# Nanobody substitutions against a DUF7661 family protein

The target was a DUF7661 family protein from Pseudomonadota.

Target sequence: MKFDIYGRFKVEVRRENDSWIVYRSELGKRSRLYDIVVPPDLMEGEIATYLDDIFHEYARYGESVEVLGD

Starting nanobody, numbered sequentially: QVQLVESGGGLVQTGDSLRLSCAASGRTEDTNALGWFRQAPGKERELVAAILPRSGYTYYADFAKGRFTISRDNAKNMLYLRMSSLKPEDTAVYYCAAARSPIRYYSADYYDYWGQGTQVTVSS

A model of the two together, with the target as the first chain:
């Protein structure tokens, strides 16, 4: 699943080996974000709200975490 | 700017339940992660459980899953840890902690405010 974080950067959250792994997507590169833990028991529908919580210090007025299409 | 005071520790038997309480005061609106940590003698402080106040999400260390419950009472500025099925290896000083940034809520190094700790001793 891909997410737009407040219109500033994108992350991809992938299910790998019963864990959620977070990558930052940039032009031509994908790098793993080791500091971002997404609990393995979260359902897919809960991930956007979770990311909004842990990244909220970067949010400005009315900005949100948006789920992107694959 | 945030004061945290733990209570409810003590000596209990294997299999018992115990509820720890943490009273928060001061500028609590600036905290975005709340956690319980523990430290046994000669060991590093480790996360027991955390709660993210904005979403209500709760996180548990593996040893705590199914036995411990973190909860919060916003009206009273209280954080709780209900511990059940206690074992001797749960013996430790338990700390309430609060962080301004929620990103690294799983790591003690990123918590800004700490209580004094309350001793929990579980005898066999």

All structures and binding effects described here came from computational prediction, not laboratory measurement.

## 1. S101R+Y105G

With S101R+Y105G, the predicted affinity for the target fell below that of the reference, the best design so far and at this point the starting nanobody. The candidate added a positive charge to CDR3 and removed an aromatic ring from it. Neither design had a reliable placement on the target, so no contacts could explain the decline.

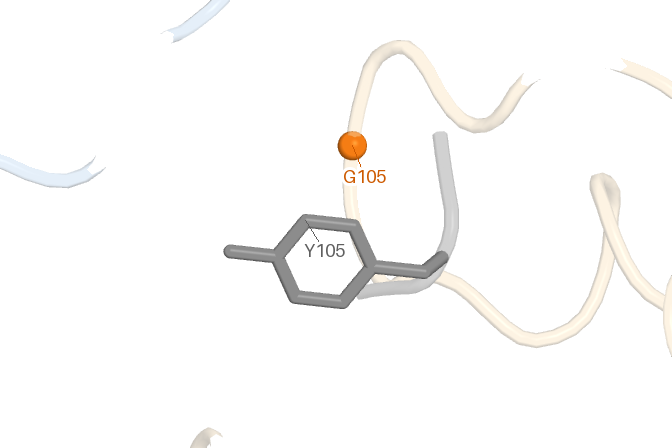
Y105G, with the old binder laid onto the new pose and no target residue near enough to draw; close-ups show old side chains in gray, new ones in orange and target residues in blue. Dashes in these pictures mark polar contacts in a single prediction; the text goes by what most predictions agree on, which may be fewer bonds.

## 2. L52F

Binding after L52F was predicted to be worse than that of the reference. An aromatic ring replaced a smaller aliphatic side chain in CDR2. The binding mode remained uncertain, leaving the cause unknown.

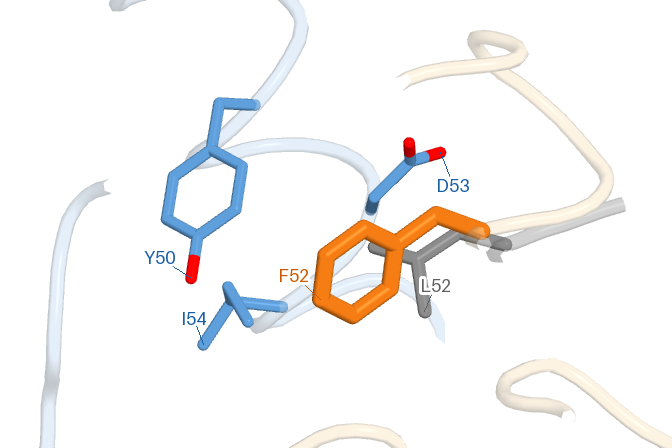
L52F with target residues Y50, D53 and I54.

## 3. Y59I+S101W

Upon Y59I+S101W, the complex was expected to form less readily. CDR2 lost a ring and CDR3 gained a large one. Again there was no dependable pose, and the two effects could not be separated.

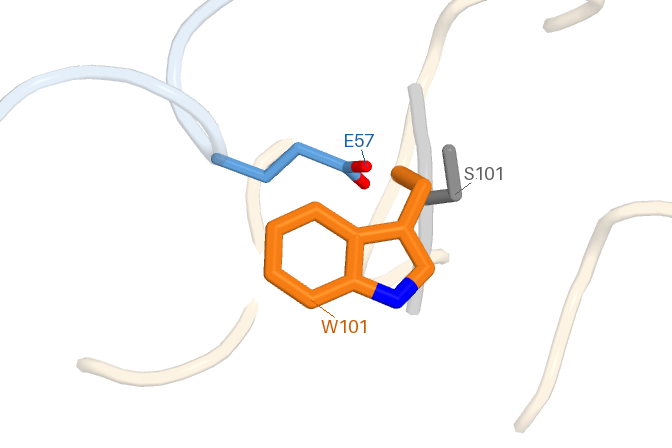
S101W with target residue E57.

## 4. N32S+R54N

The short version for N32S+R54N: likely worse binding, by prediction. The substitutions shortened a polar side chain in CDR1 and removed a positive charge from CDR2. Neither this candidate nor the reference offered trustworthy contacts to interpret.

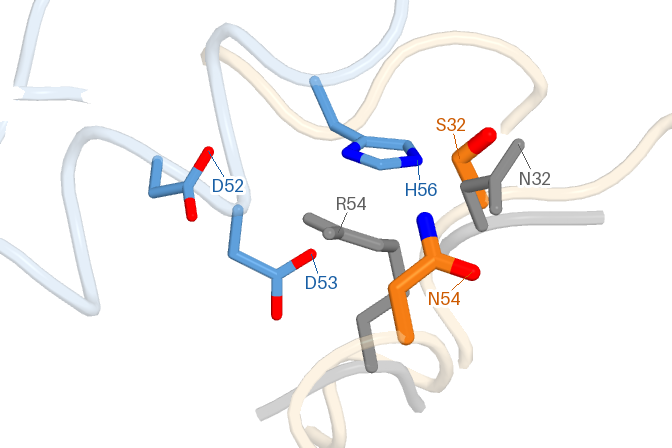
R54N and N32S with target residues D52, D53 and H56.

## 5. R54K+Y105L

As a variant of the reference, R54K+Y105L was a weaker predicted binder. Lysine preserved the charge in CDR2, while leucine put an aliphatic group in place of a CDR3 ring. The pose was still unresolved, and the starting nanobody remained the reference.

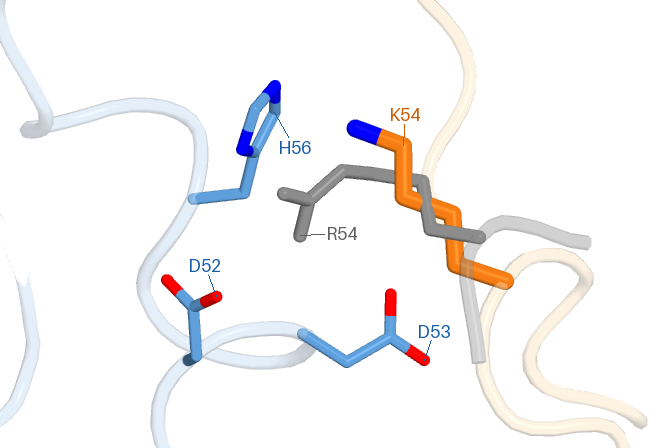
R54K with target residues D52, D53 and H56.

## 6. Y105W

With Y105W, the predicted affinity rose, and the candidate became the reference. Where the tyrosine design had no settled position, W105 in CDR3 now packed against target P39 and hydrogen-bonded to target Y50. Tryptophan offers a broad face that stacks well on proline, together with an NH donor. That combination plausibly anchored the loop in a way the smaller tyrosine could not.

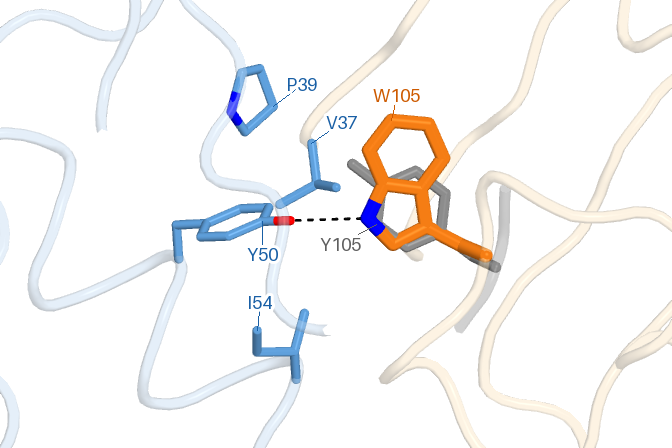
Y105W with target residues V37, P39, Y50 and I54.

## 7. L52I+R104M

Binding after L52I+R104M was predicted to be far worse than that of the reference. Binder L52 had rested against target Y50 and D53, and R104 in CDR3 had packed on target D35 and formed a salt bridge with it. The candidate had no reliable pose. Methionine cannot form that bridge, and isoleucine branches closer to the backbone than leucine, so either substitution could have been responsible.

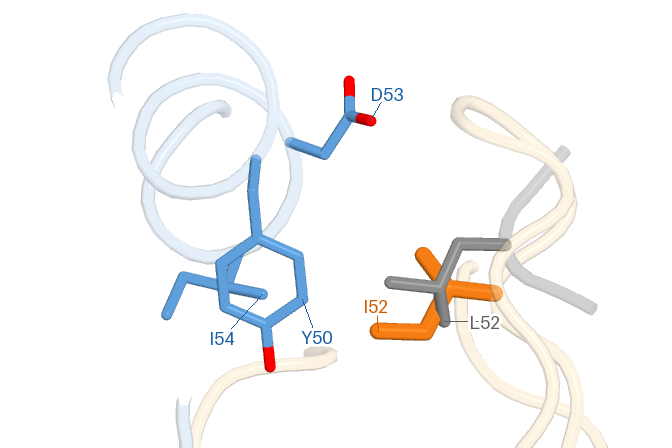
L52I with target residues Y50, D53 and I54.

## 8. W105L

Upon W105L, the complex was expected to form much less readily. W105 had touched target P39 and hydrogen-bonded to target Y50, whereas the leucine variant could not be placed with confidence. Leucine has neither the flat surface nor the donor. Together with the tyrosine result, this suggested a need for tryptophan's particular size and shape.

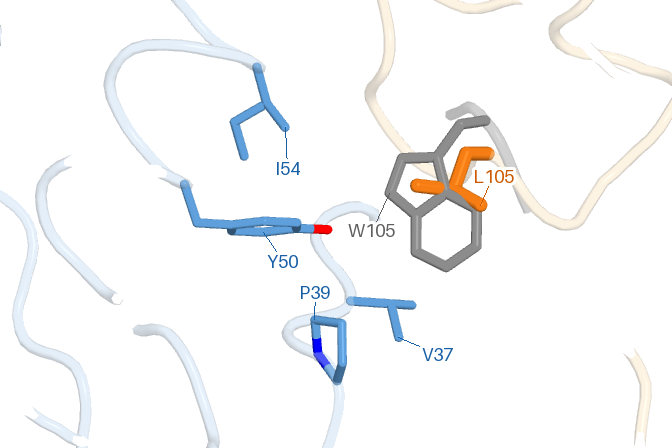
W105L with target residues V37, P39, Y50 and I54.

## 9. S55K+P102M

The short version for S55K+P102M: likely much worse binding in the model. S55 in CDR2 had packed against target D53 and hydrogen-bonded to it through both backbone and side chain, while P102 in CDR3 had lain against target I54. The defined pose was lost. Lysine complements aspartate in charge but may have been too long for this close fit, and removing proline may have loosened CDR3. Neither was tested alone.

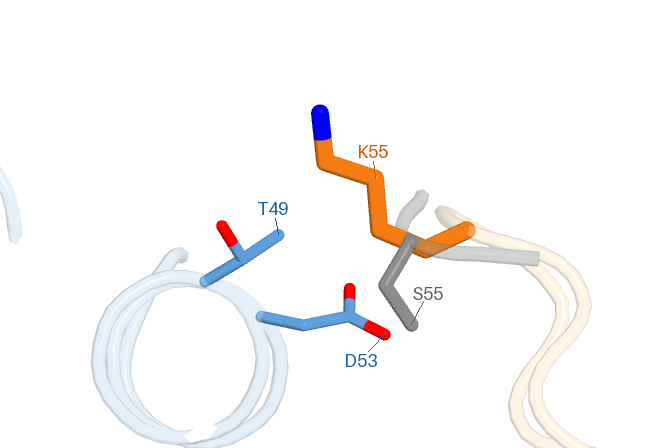
S55K with target residues T49 and D53.

## 10. P102R+Y106F

As a variant of the reference, P102R+Y106F was a far weaker predicted binder, with no dependable pose. Binder P102 had contacted target I54. Y106 in CDR3 had packed on target D35 and V37 and hydrogen-bonded to the D35 backbone. Phenylalanine lacks the hydroxyl that presumably made this bond, and arginine is a poor partner for isoleucine, but their contributions could not be distinguished.

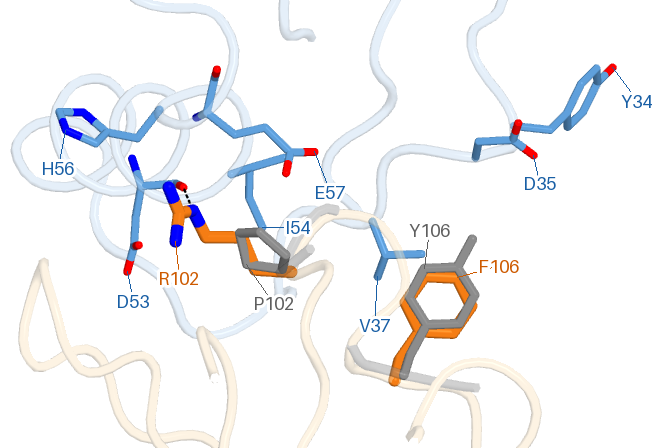
P102R and Y106F with target residues including D35, V37 and I54.

## 11. R54L

With R54L, the predicted affinity fell sharply. Binder R54 had packed on target D53 and H56, and without it the placement became uncertain. Although no salt bridge had been seen, a long, positive side chain probably suited this polar, acidic patch. The earlier lysine and asparagine variants had also fared worse, though each carried a second substitution.

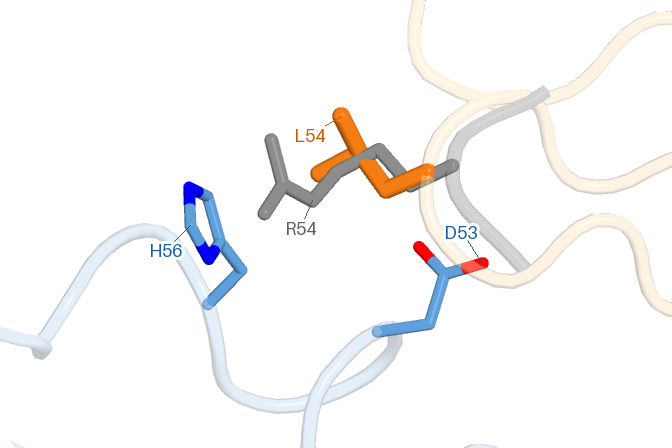
R54L with target residues D53 and H56.

## 12. Y57I+I103M

Binding after Y57I+I103M was predicted to be better than that of the reference, and both substitutions were carried forward. In CDR2, Y57 had packed on target P39, L42 and Y50; I57 kept the latter two and exchanged P39 for T49. In CDR3, I103 had only grazed target D35, I36, I54, E57 and Y58, whereas M103 settled against F55 and Y58.

Binder Y59 also gained contact with target V37, and W105 gained packing on target Y50. Flexible methionine may have reached the aromatic rings more easily, and compact isoleucine may have let its neighbors sit closer, but the credit belonged to the pair.

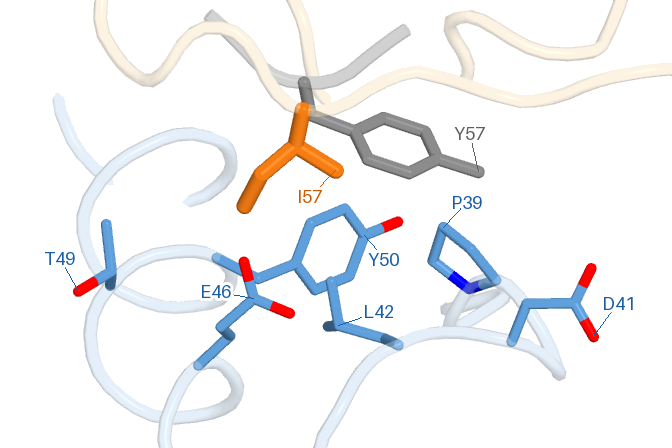
Y57I with target residues including P39, L42, T49 and Y50.

## 13. L52E+Y106G

Upon L52E+Y106G, the complex was expected to form far less readily. Binder L52 had packed on target Y50 and D53, while Y106 had touched target V37 and bonded to the D35 backbone. No credible pose remained. Glutamate could have repelled D53, and glycine removed the tyrosine side chain entirely; either might account for the loss.

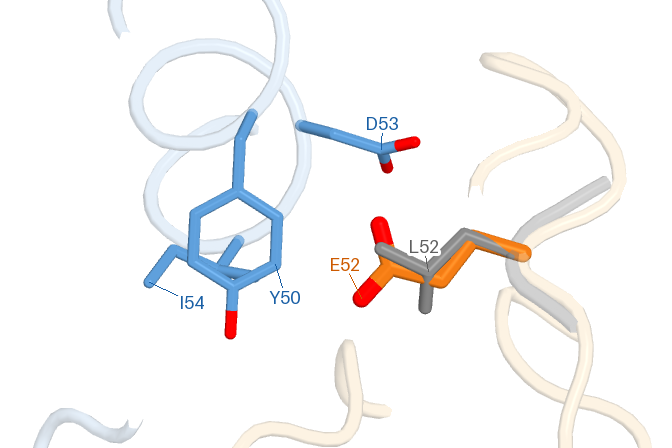
L52E, with the variant laid onto the earlier design's pose, and target residues Y50, D53 and I54.

## 14. R100V+S107R

The short version for R100V+S107R: likely better binding, as modelled. This candidate became the reference. Neither CDR3 position touched the target consistently before or after, and binder Y59 lost its contact with target V37, so the contacts did not explain the gain. An indirect effect on loop shape or charge placement was possible.

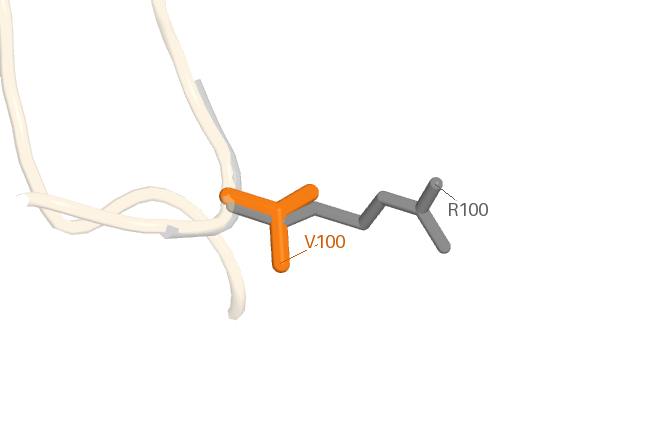
R100V, with no target residue near enough to draw.

## 15. L52N

As a variant of the reference, L52N was a much weaker predicted binder. Binder L52 had packed against target Y50 and D53, while the asparagine design had no reliable pose. Asparagine is similar in size but polar, so it probably matched the Y50 ring poorly. Since phenylalanine had also fared worse, as had the pairs containing isoleucine or glutamate, both shape and hydrophobicity seemed to matter.

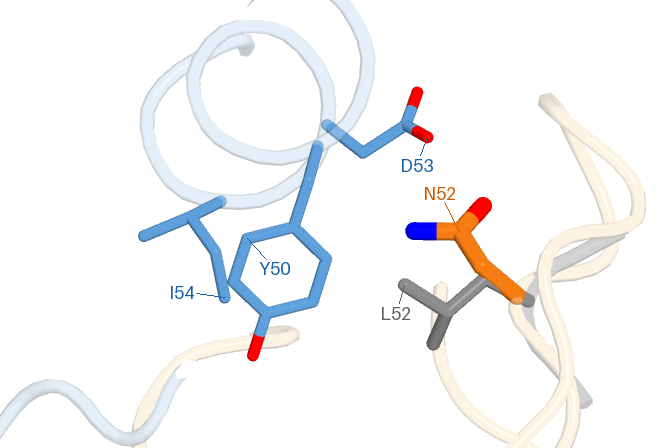
L52N with target residues Y50, D53 and I54.

## 16. R54Y+P102K

With R54Y+P102K, the predicted affinity dropped steeply. Binder R54 had contacted target D53 and H56, and P102 had contacted target I54; the candidate had no trustworthy placement. It removed a charge beside an aspartate and introduced one beside a hydrophobic residue. Both were plausible liabilities, although P102 was never changed alone.

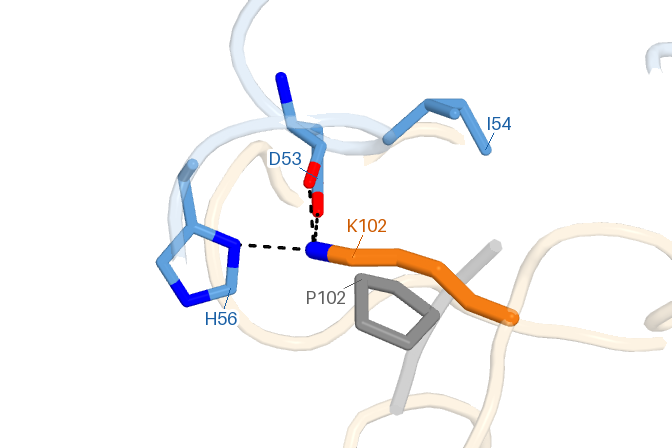
P102K with target residues D53, I54 and H56.

## The final design and what the target favored

The best design was candidate 14, carrying Y57I+R100V+I103M+Y105W+S107R. It was predicted to bind far better than the starting nanobody, with a confidently modelled interface.

Final sequence: QVQLVESGGGLVQTGDSLRLSCAASGRTEDTNALGWFRQAPGKERELVAAILPRSGITYYADFAKGRFTISRDNAKNMLYLRMSSLKPEDTAVYYCAAAVSPMRWYRADYYDYWGQGTQVTVSS

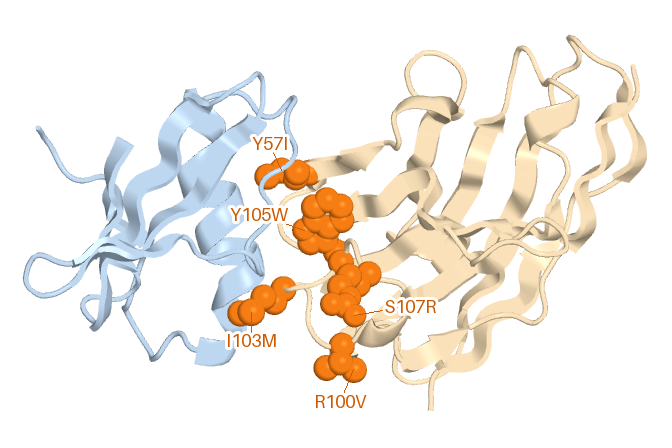
The whole final complex, with the target in pale blue, the binder in pale orange and side chains that differ from the start as orange spheres.

The predictions favored a binder that covered both the target's helical surface around Y50 to Y58 and its loop from D35 to L42. Tryptophan at binder position 105 bridged the two, packing on target V37, P39 and Y50 and hydrogen-bonding to Y50. Nonpolar binder side chains surrounded it: L52 on target Y50 and D53, I57 on L42, T49 and Y50, P102 on I54, and M103 on I36, F55 and Y58.

The target's acidic residues were met by specific polar partners. Target D53 took hydrogen bonds from the small binder S55, with R54 packed alongside and against target H56. Target D35 took a salt bridge from binder R104 and a backbone hydrogen bond from Y106. Framework K65 paired with target D41, and binder Y59 covered target P39 and P40.

The clearest changes to avoid, on single-substitution evidence, were a smaller side chain at binder position 105, a polar or aromatic one at 52, and leucine in place of R54. The predictions also favored keeping S55, P102, R104 and Y106, though that rested only on paired substitutions. V100 and R107 were favored together, for reasons the contacts did not reveal.